# A nanobody against a DUF3006 family protein from Natronomonas

This site posed a problem of mixed chemistry. Two acidic side chains on a short helix lay near an arginine, a glycine loop and strands bearing aliphatic residues. A binder had to cover the greasy patches without leaving charges or backbone groups stranded. All structures and binding outcomes here were computed, not measured in a laboratory.

Target: MTLEGTYTGTVDRITGGTAVCLVEDDGETVAERRVPVEDLPAGTAAGDVCSFTFDGGTLVGIKASPERTAERRRRLRERFEALSEPLDGTQEENG

Starting nanobody: QVQLVETGGGLVQTGGSLRLSCKASGRTSGIFYVGWFRQAPGKERDFVAKITWLLGNPTYADSVKGRFTISRDNASNMVYLLMNNLKPEDTAVYYCAANDDPGDDDDDDDDYDYWGQGTQVTVSS

Folding the sequences together gives this model.
């Protein structure tokens, strides 16, 4: 797949001077890119969401996506809560 | 797998300018950084500047910041070092270097696997 235009992606991990980024299309990973940390927006951490812009398959820009980062974190919390069992009914007092 | 060739060195007066060029060839798609290092006689090889291959973000040693500019041309696989306001202490052999698997400190020459032969820059009083 030749990437063209702007895609949402996630910084999967940062090791040393390198970030591994997962580029997404319609919620699925379509590419993986190794990126120097200097090419990430300032303050970017693992788990953050960025916009990745491609021209003819070549990555030409990366921008922070704080709204999509917050949305990603909200979805993860909702999924965790949906999978969690209720606490046992032994909590009878404010402790 | 990556070959680097420097050109542009020479003799220049204090306050003058030179532009060094580094041509990268071979398997250049895996390059992460291209850097310039320099070595004066009897001294260790020192970091000068580096640029990210992908988006072209530069980093400079403090001693050259504001005087030197590193840049790249994606179409020709060229990296340039424009050196302005040259001083006698800038006299050295300048090396172009590249890495494809950066470690924790990519300002360290140990982190670069591919090296050019060097080009002499001499700054006279």
């Amino acid at each position: 797949m030749t990437l063209e235009g702007t895609y949402t992606g996630t910084v999967d991990r940062i090791t040393g001077g390198t970030a591994v980024c997962l580029v997404e299309d319609d919620g699925e990973t379509v590419a993986e890119r190794r990126v120097p940390v200097e090419d990430l927006p300032a303050g970017t951490a693992a788990g953050d969401v960025c916009s990745f812009t491609f021209d003819g398959g070549t990555l030409v820009g990366i921008k922070a996506s704080p709204e999509r980062t917050a949305e990603r974190r909200r979805r993860l919390r909702e999924r965790f809560e949906a999978l969690s069992e209720p606490l046992d009914g032994t909590q009878e007092e404010n402790g | 797998q990556v070959q680097l060739v420097e050109t542009g060195g020479g003799l220049v007066q204090t306050g003058g300018s030179l532009r060094l060029s580094c041509k990268a060839s071979g398997r250049t798609s895996g390059i992460f950084y291209v850097g310039w290092f320099r070595q004066a006689p009897g001294k260790e090889r020192d970091f000068v500047a580096k640029i990210t291959w992908l988006l072209g973000n530069p980093t400079y040693a403090d001693s050259v910041k504001g005087r030197f500019t590193i840049s790249r041309d994606n179409a020709s696989n060229m990296v340039y070092l424009l050196m302005n306001n040259l001083k006698p202490e800038d006299t050295a052999v300048y090396y172009c270097a590249a890495n494809d698997d950066p470690g924790d400190d990519d300002d360290d020459d140990d982190d670069y696997d591919y090296w050019g032969q060097g080009t002499q820059v001499t700054v006279s009083s």

Numbering runs sequentially along each chain, without an antibody scheme. Every mutation was in the binder, and each mutant was made from and compared with the best design so far, the parent sequence.

## CDR2 and the strand around target V60

The first mutant combined L54->M, L55->F and D106->G. In CDR2, L54 had rested on target L59, and L55 on target D39, V60, G61 and I62, its backbone hydrogen-bonding to D39. D106 in CDR3 had no steady partner. The set was expected to weaken binding. M54 added target V35 and F55 added L59, but the backbone bond disappeared, as did binder D101's salt bridge to target R34. Extra packing, including binder P102 on R34, apparently did not repay those losses.

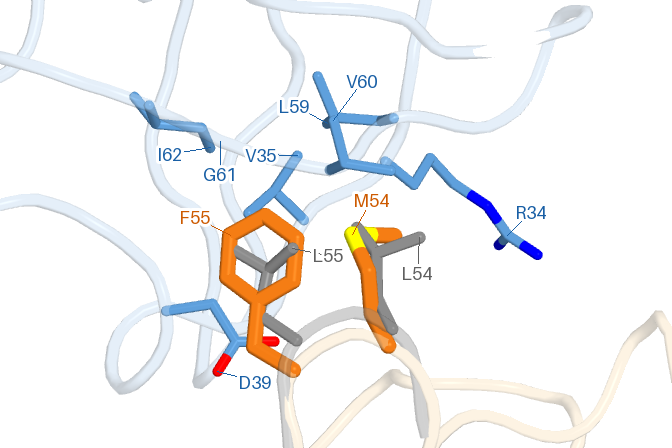
L55->F and L54->M near target D39 and L59 to I62, with old side chains gray, new ones orange and target residues blue. Here and below, any dashes link polar atoms that lie close in one sampled model; the text counts only contacts that most of the models share.

Next came L55->A, G103->D and D113->I. Besides L55's packing, these involved G103's backbone bond to target G17; D113 had no lasting contact. In predicted binding, this was a large step backward. No reliable pose emerged. Alanine may have left a gap, and aspartate may have strained a turn suited to glycine.

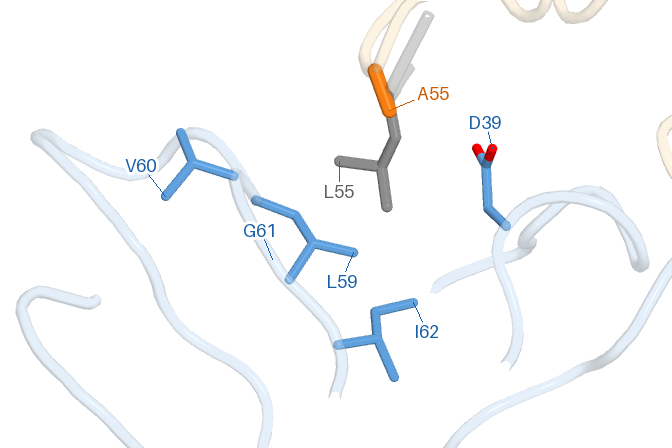
L55->A overlaid on the parent pose, near target D39, V60 and I62.

Y33->N, L55->F and P102->A followed. Y33 in CDR1 had lain against target P36 and E38, hydrogen-bonding to the latter, while P102 only grazed target T18 and R34. The modelled mutant associated less readily than the parent. Its placement was uncertain, but asparagine could hardly have covered P36 as a ring did.

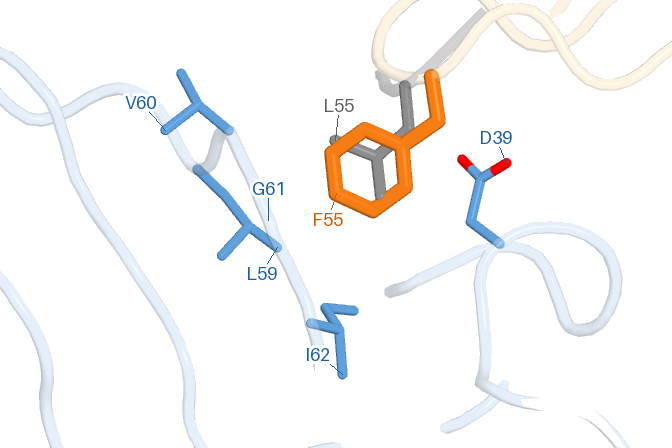
L55->F near target D39, V60 and I62.

L55->A returned with P102->D and D106->S, so only the leucine among the old residues had much contact. Predicted binding was severely impaired. There was no dependable pose, but a second large drop with alanine suggested that position 55 needed its hydrophobic bulk.

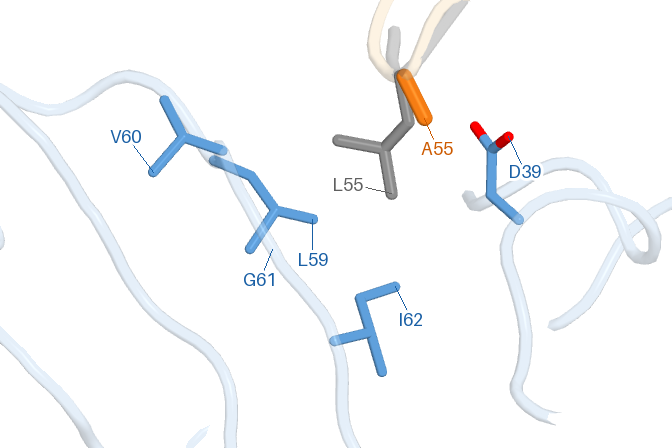
L55->A superimposed on the parent pose, beside target D39 and L59 to I62.

Y33->S, L54->Y and L55->R replaced side chains that had covered target P36, L59 and the stretch from V60 to I62, respectively. With these, the target was predicted to be held far more weakly. The complex was left unresolved. Arginine might seem a natural partner for target D39, but its charge probably suited the neighboring aliphatic surface poorly.

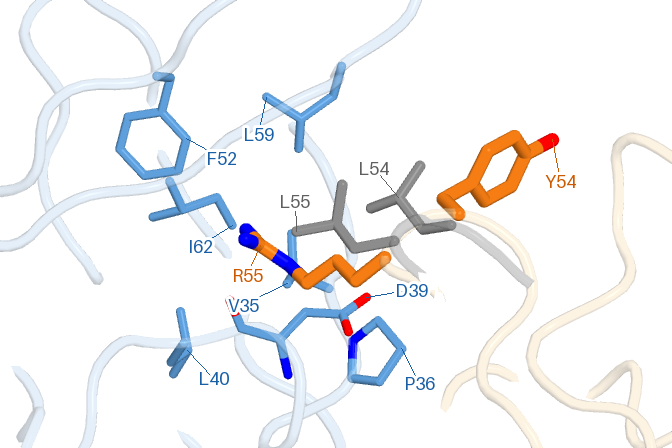
L55->R and L54->Y laid onto the parent pose, near target D39, L59 and I62.

L54->Y, L55->H and D100->E again changed both leucines facing the strand, plus an aspartate that brushed target R34. The nanobody ended up a much weaker binder in the model. No convincing pose was found; polar histidine was plausibly a poor substitute for leucine, even with Y33 intact.

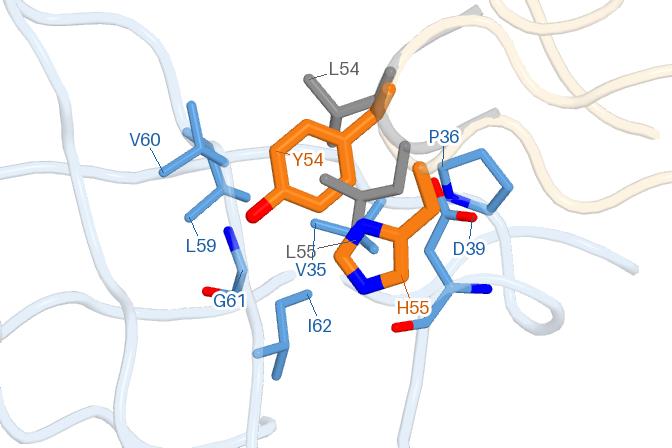
L55->H and L54->Y laid onto the parent pose, near target D39, L59 and V60.

## CDR1 and the surface around target P36

F32->L was combined with L55->A and P102->D. F32 had spread across target T18, R34, V35 and P36, near P102's glancing contacts. The combination was expected to weaken binding greatly, and it gave no trustworthy pose. Because both companions had already appeared in a much weaker mutant, this revealed little about leucine at 32.

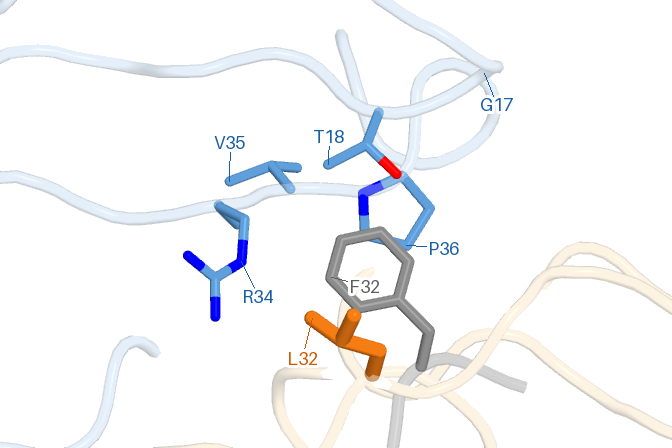
F32->L near target T18, R34, V35 and P36.

Another mutant joined F32->L to L54->N and P102->A, altering the ring over target P36, the leucine on L59 and the proline near T18. In computed binding, it was an improvement and became the parent sequence. L32 kept target R34 and P36, N54 only skimmed T58 and L59, and A102 lightly met G17 and T18. These sparser contacts did not explain the gain, and no single mutation could be credited.

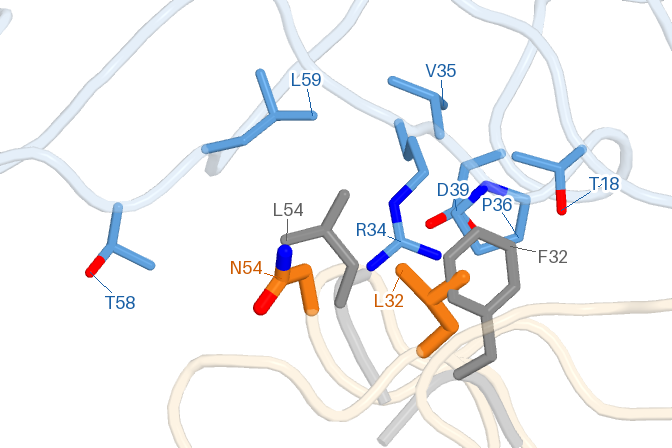
F32->L and L54->N near target R34, P36, T58 and L59.

## The charged residues: target R34, E38 and D39

N57->K, D101->Y and D108->S came next. N57 had hydrogen-bonded to target D39 and the backbone of E38, D101 had paired with target R34, and D108 had no regular partner. The mutant was predicted to associate about as readily as the parent and was not kept. K57 retained the E38 bond but merely packed on D39. Y101 gave up the salt bridge, bonding to target T15's backbone and lying on T18, while binder A102 gained a backbone bond to target G17. Gains and losses may have cancelled.

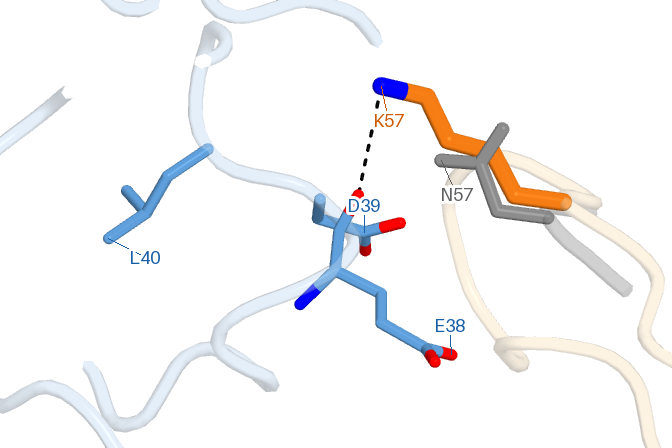
N57->K near target E38, D39 and L40.

N57->K and D101->Y were then paired with D107->E, at another aspartate lacking steady contact. Predicted binding was impaired. K57 now hardly reached target E38 and D39, and Y101 only brushed T15, T18 and R34. The old polar bonds seemed to have gone unreplaced, though the contacts did not show why this differed from the previous mutant.

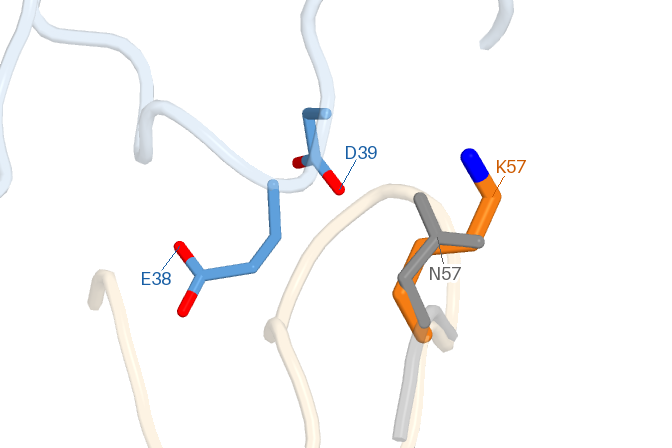
N57->K beside target E38 and D39.

T52->R, L55->K and D101->Y altered the leucine on the strand, the salt bridge to target R34, and a threonine that had fitted against target P36 and hydrogen-bonded to D39. The model indicated that the target would be held far more weakly. No pose was credible. Long cations may have been too bulky here, despite the nearby acids.

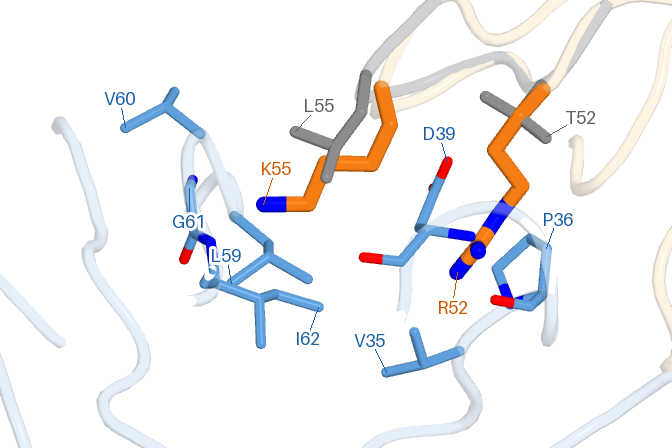
L55->K and T52->R overlaid on the parent pose, near target P36, D39 and V60.

L32->Y, Y33->I and N57->K changed both CDR1 residues lying on target P36, along with the asparagine bonded to E38 and D39. Swapping them in gave a much weaker predicted binder, with no settled pose. K57 had been tolerated once, so suspicion fell more on the CDR1 pair.

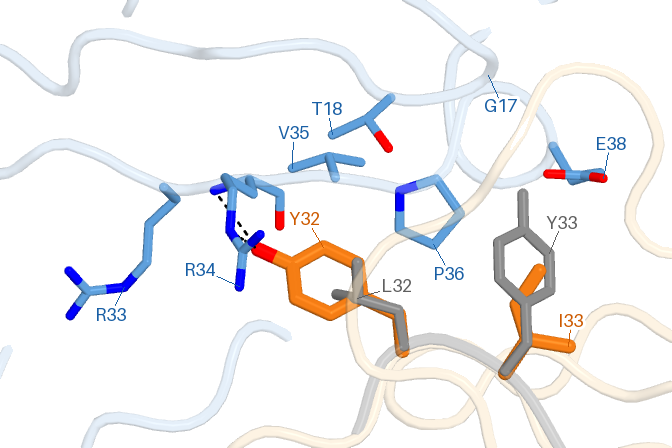
L32->Y and Y33->I near target R34, P36 and E38.

T52->K, L55->H and D100->Q followed. T52 and L55 had both met target D39, and D100 in this parent made a backbone hydrogen bond with target R34. The set was expected to weaken binding sharply. The pose was again uncertain, and crowding at 52 could not be separated from added polarity at 55.

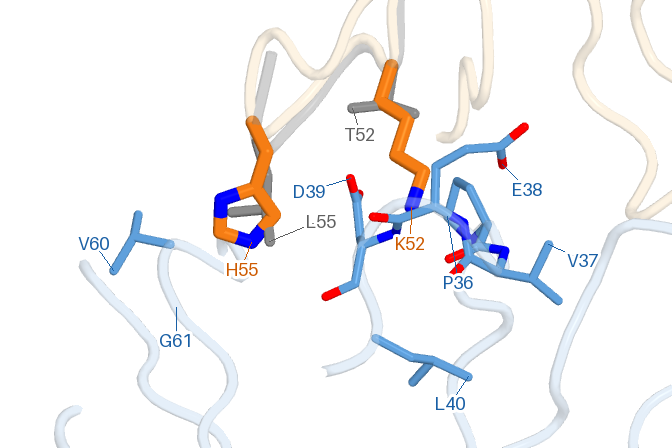
L55->H and T52->K laid onto the parent pose, near target P36, E38, D39 and V60.

## CDR3 and the loop at target G17

D101->Y, D106->S and D108->S removed three CDR3 acids. D101 had paired with target R34, D106 in this parent lay near the like-charged target E38, and D108 had no fixed partner. In predicted binding, this was an improvement, and it became the parent sequence. Y101 bonded to target T15's backbone and packed on T18, and binder A102 gained a backbone bond to target G17. Neither serine made steady contact. Closer loop pairing and less repulsion probably helped. The earlier mutant sharing Y101 and S108 had merely tied, so keeping N57, removing D106, or both seemed to matter.

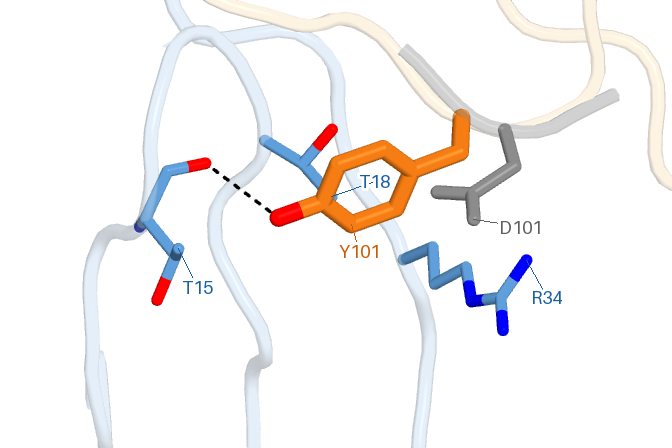
D101->Y near target T15, T18 and R34.

L55->H, Y101->N and A102->N were tried together. L55 had covered target V60 to I62, Y101 had engaged T15 and T18, and A102 had paired its backbone with G17 and T18. The computed mutant associated far less readily and had no well-defined pose. Histidine had accompanied large drops before, so the asparagines' share was unclear.

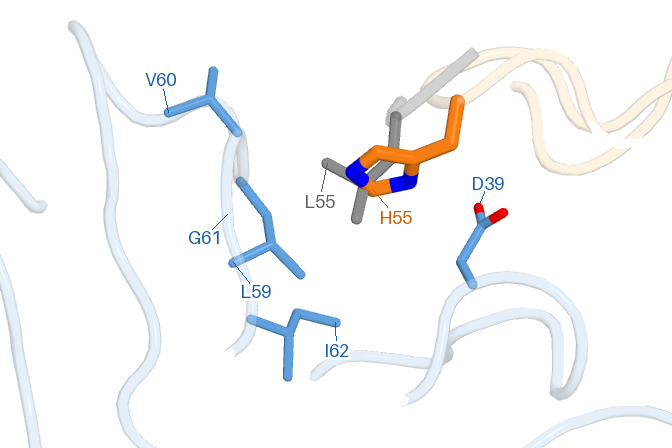
L55->H near target D39, V60, G61 and I62.

L32->Y, D100->V and Y101->F changed the leucine on target T18, R34 and P36, the aspartate bonded to R34, and the tyrosine bonded to T15. Predicted binding was greatly impaired. Y32 kept R34 and P36, but V100 and F101 had no stable contacts, and binder A102 lost its bonds to target G17 and T18. Removing the tyrosine hydroxyl may have loosened CDR3, although either companion could have contributed.

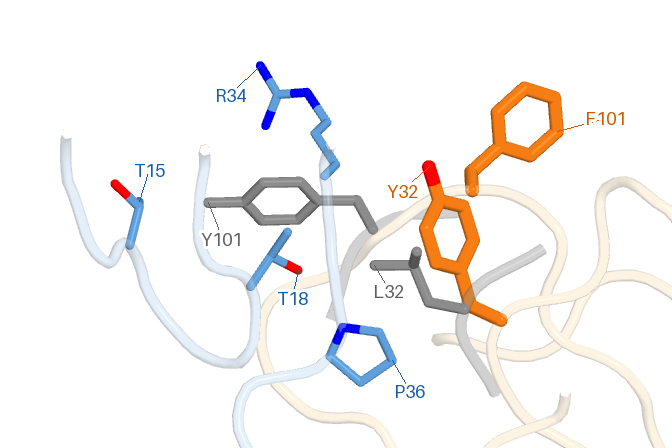
L32->Y and Y101->F near target T15, T18, R34 and P36.

## The whole interface

The best design carried F32->L, L54->N, D101->Y, P102->A, D106->S and D108->S. It was predicted to bind far better than the starting nanobody, with moderate confidence in its interface.

Final nanobody: QVQLVETGGGLVQTGGSLRLSCKASGRTSGILYVGWFRQAPGKERDFVAKITWNLGNPTYADSVKGRFTISRDNASNMVYLLMNNLKPEDTAVYYCAANDYAGDDSDSDDDYDYWGQGTQVTVSS

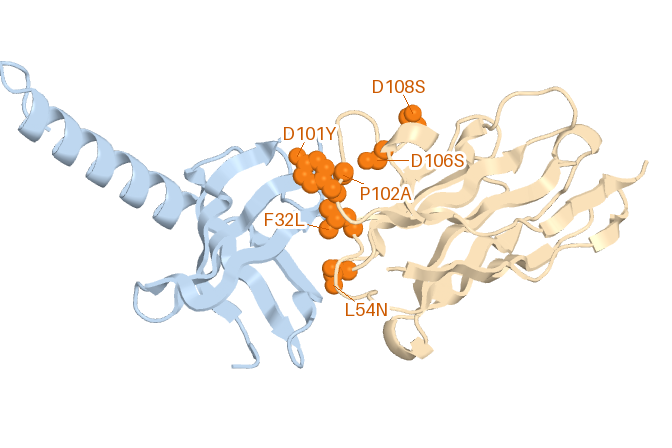
The final complex, with the target pale blue, the binder pale orange and side chains differing from the start as orange spheres.

Mutations always came in groups, so preferences at single positions remain inferences. The predictions favored leucine at binder 55, against target D39 and V60 to I62; every mutant replacing it fared worse. Over target P36 they favored the binder's compact L32 and aromatic Y33, while position 54 tolerated a polar residue. At target E38 and D39, they favored the binder's K50 salt bridge and the short hydrogen-bonding side chains of T52 and N57.

In CDR3, the models favored D100's backbone bond with target R34, a tyrosine at 101 reaching target T15 and T18, and small residues at 102 and 103 pairing their backbones with target G17. They argued against long cations at 52, small or polar residues at 55, tyrosine at 32, losing the ring at 33 and, tentatively, surplus acids near target E38.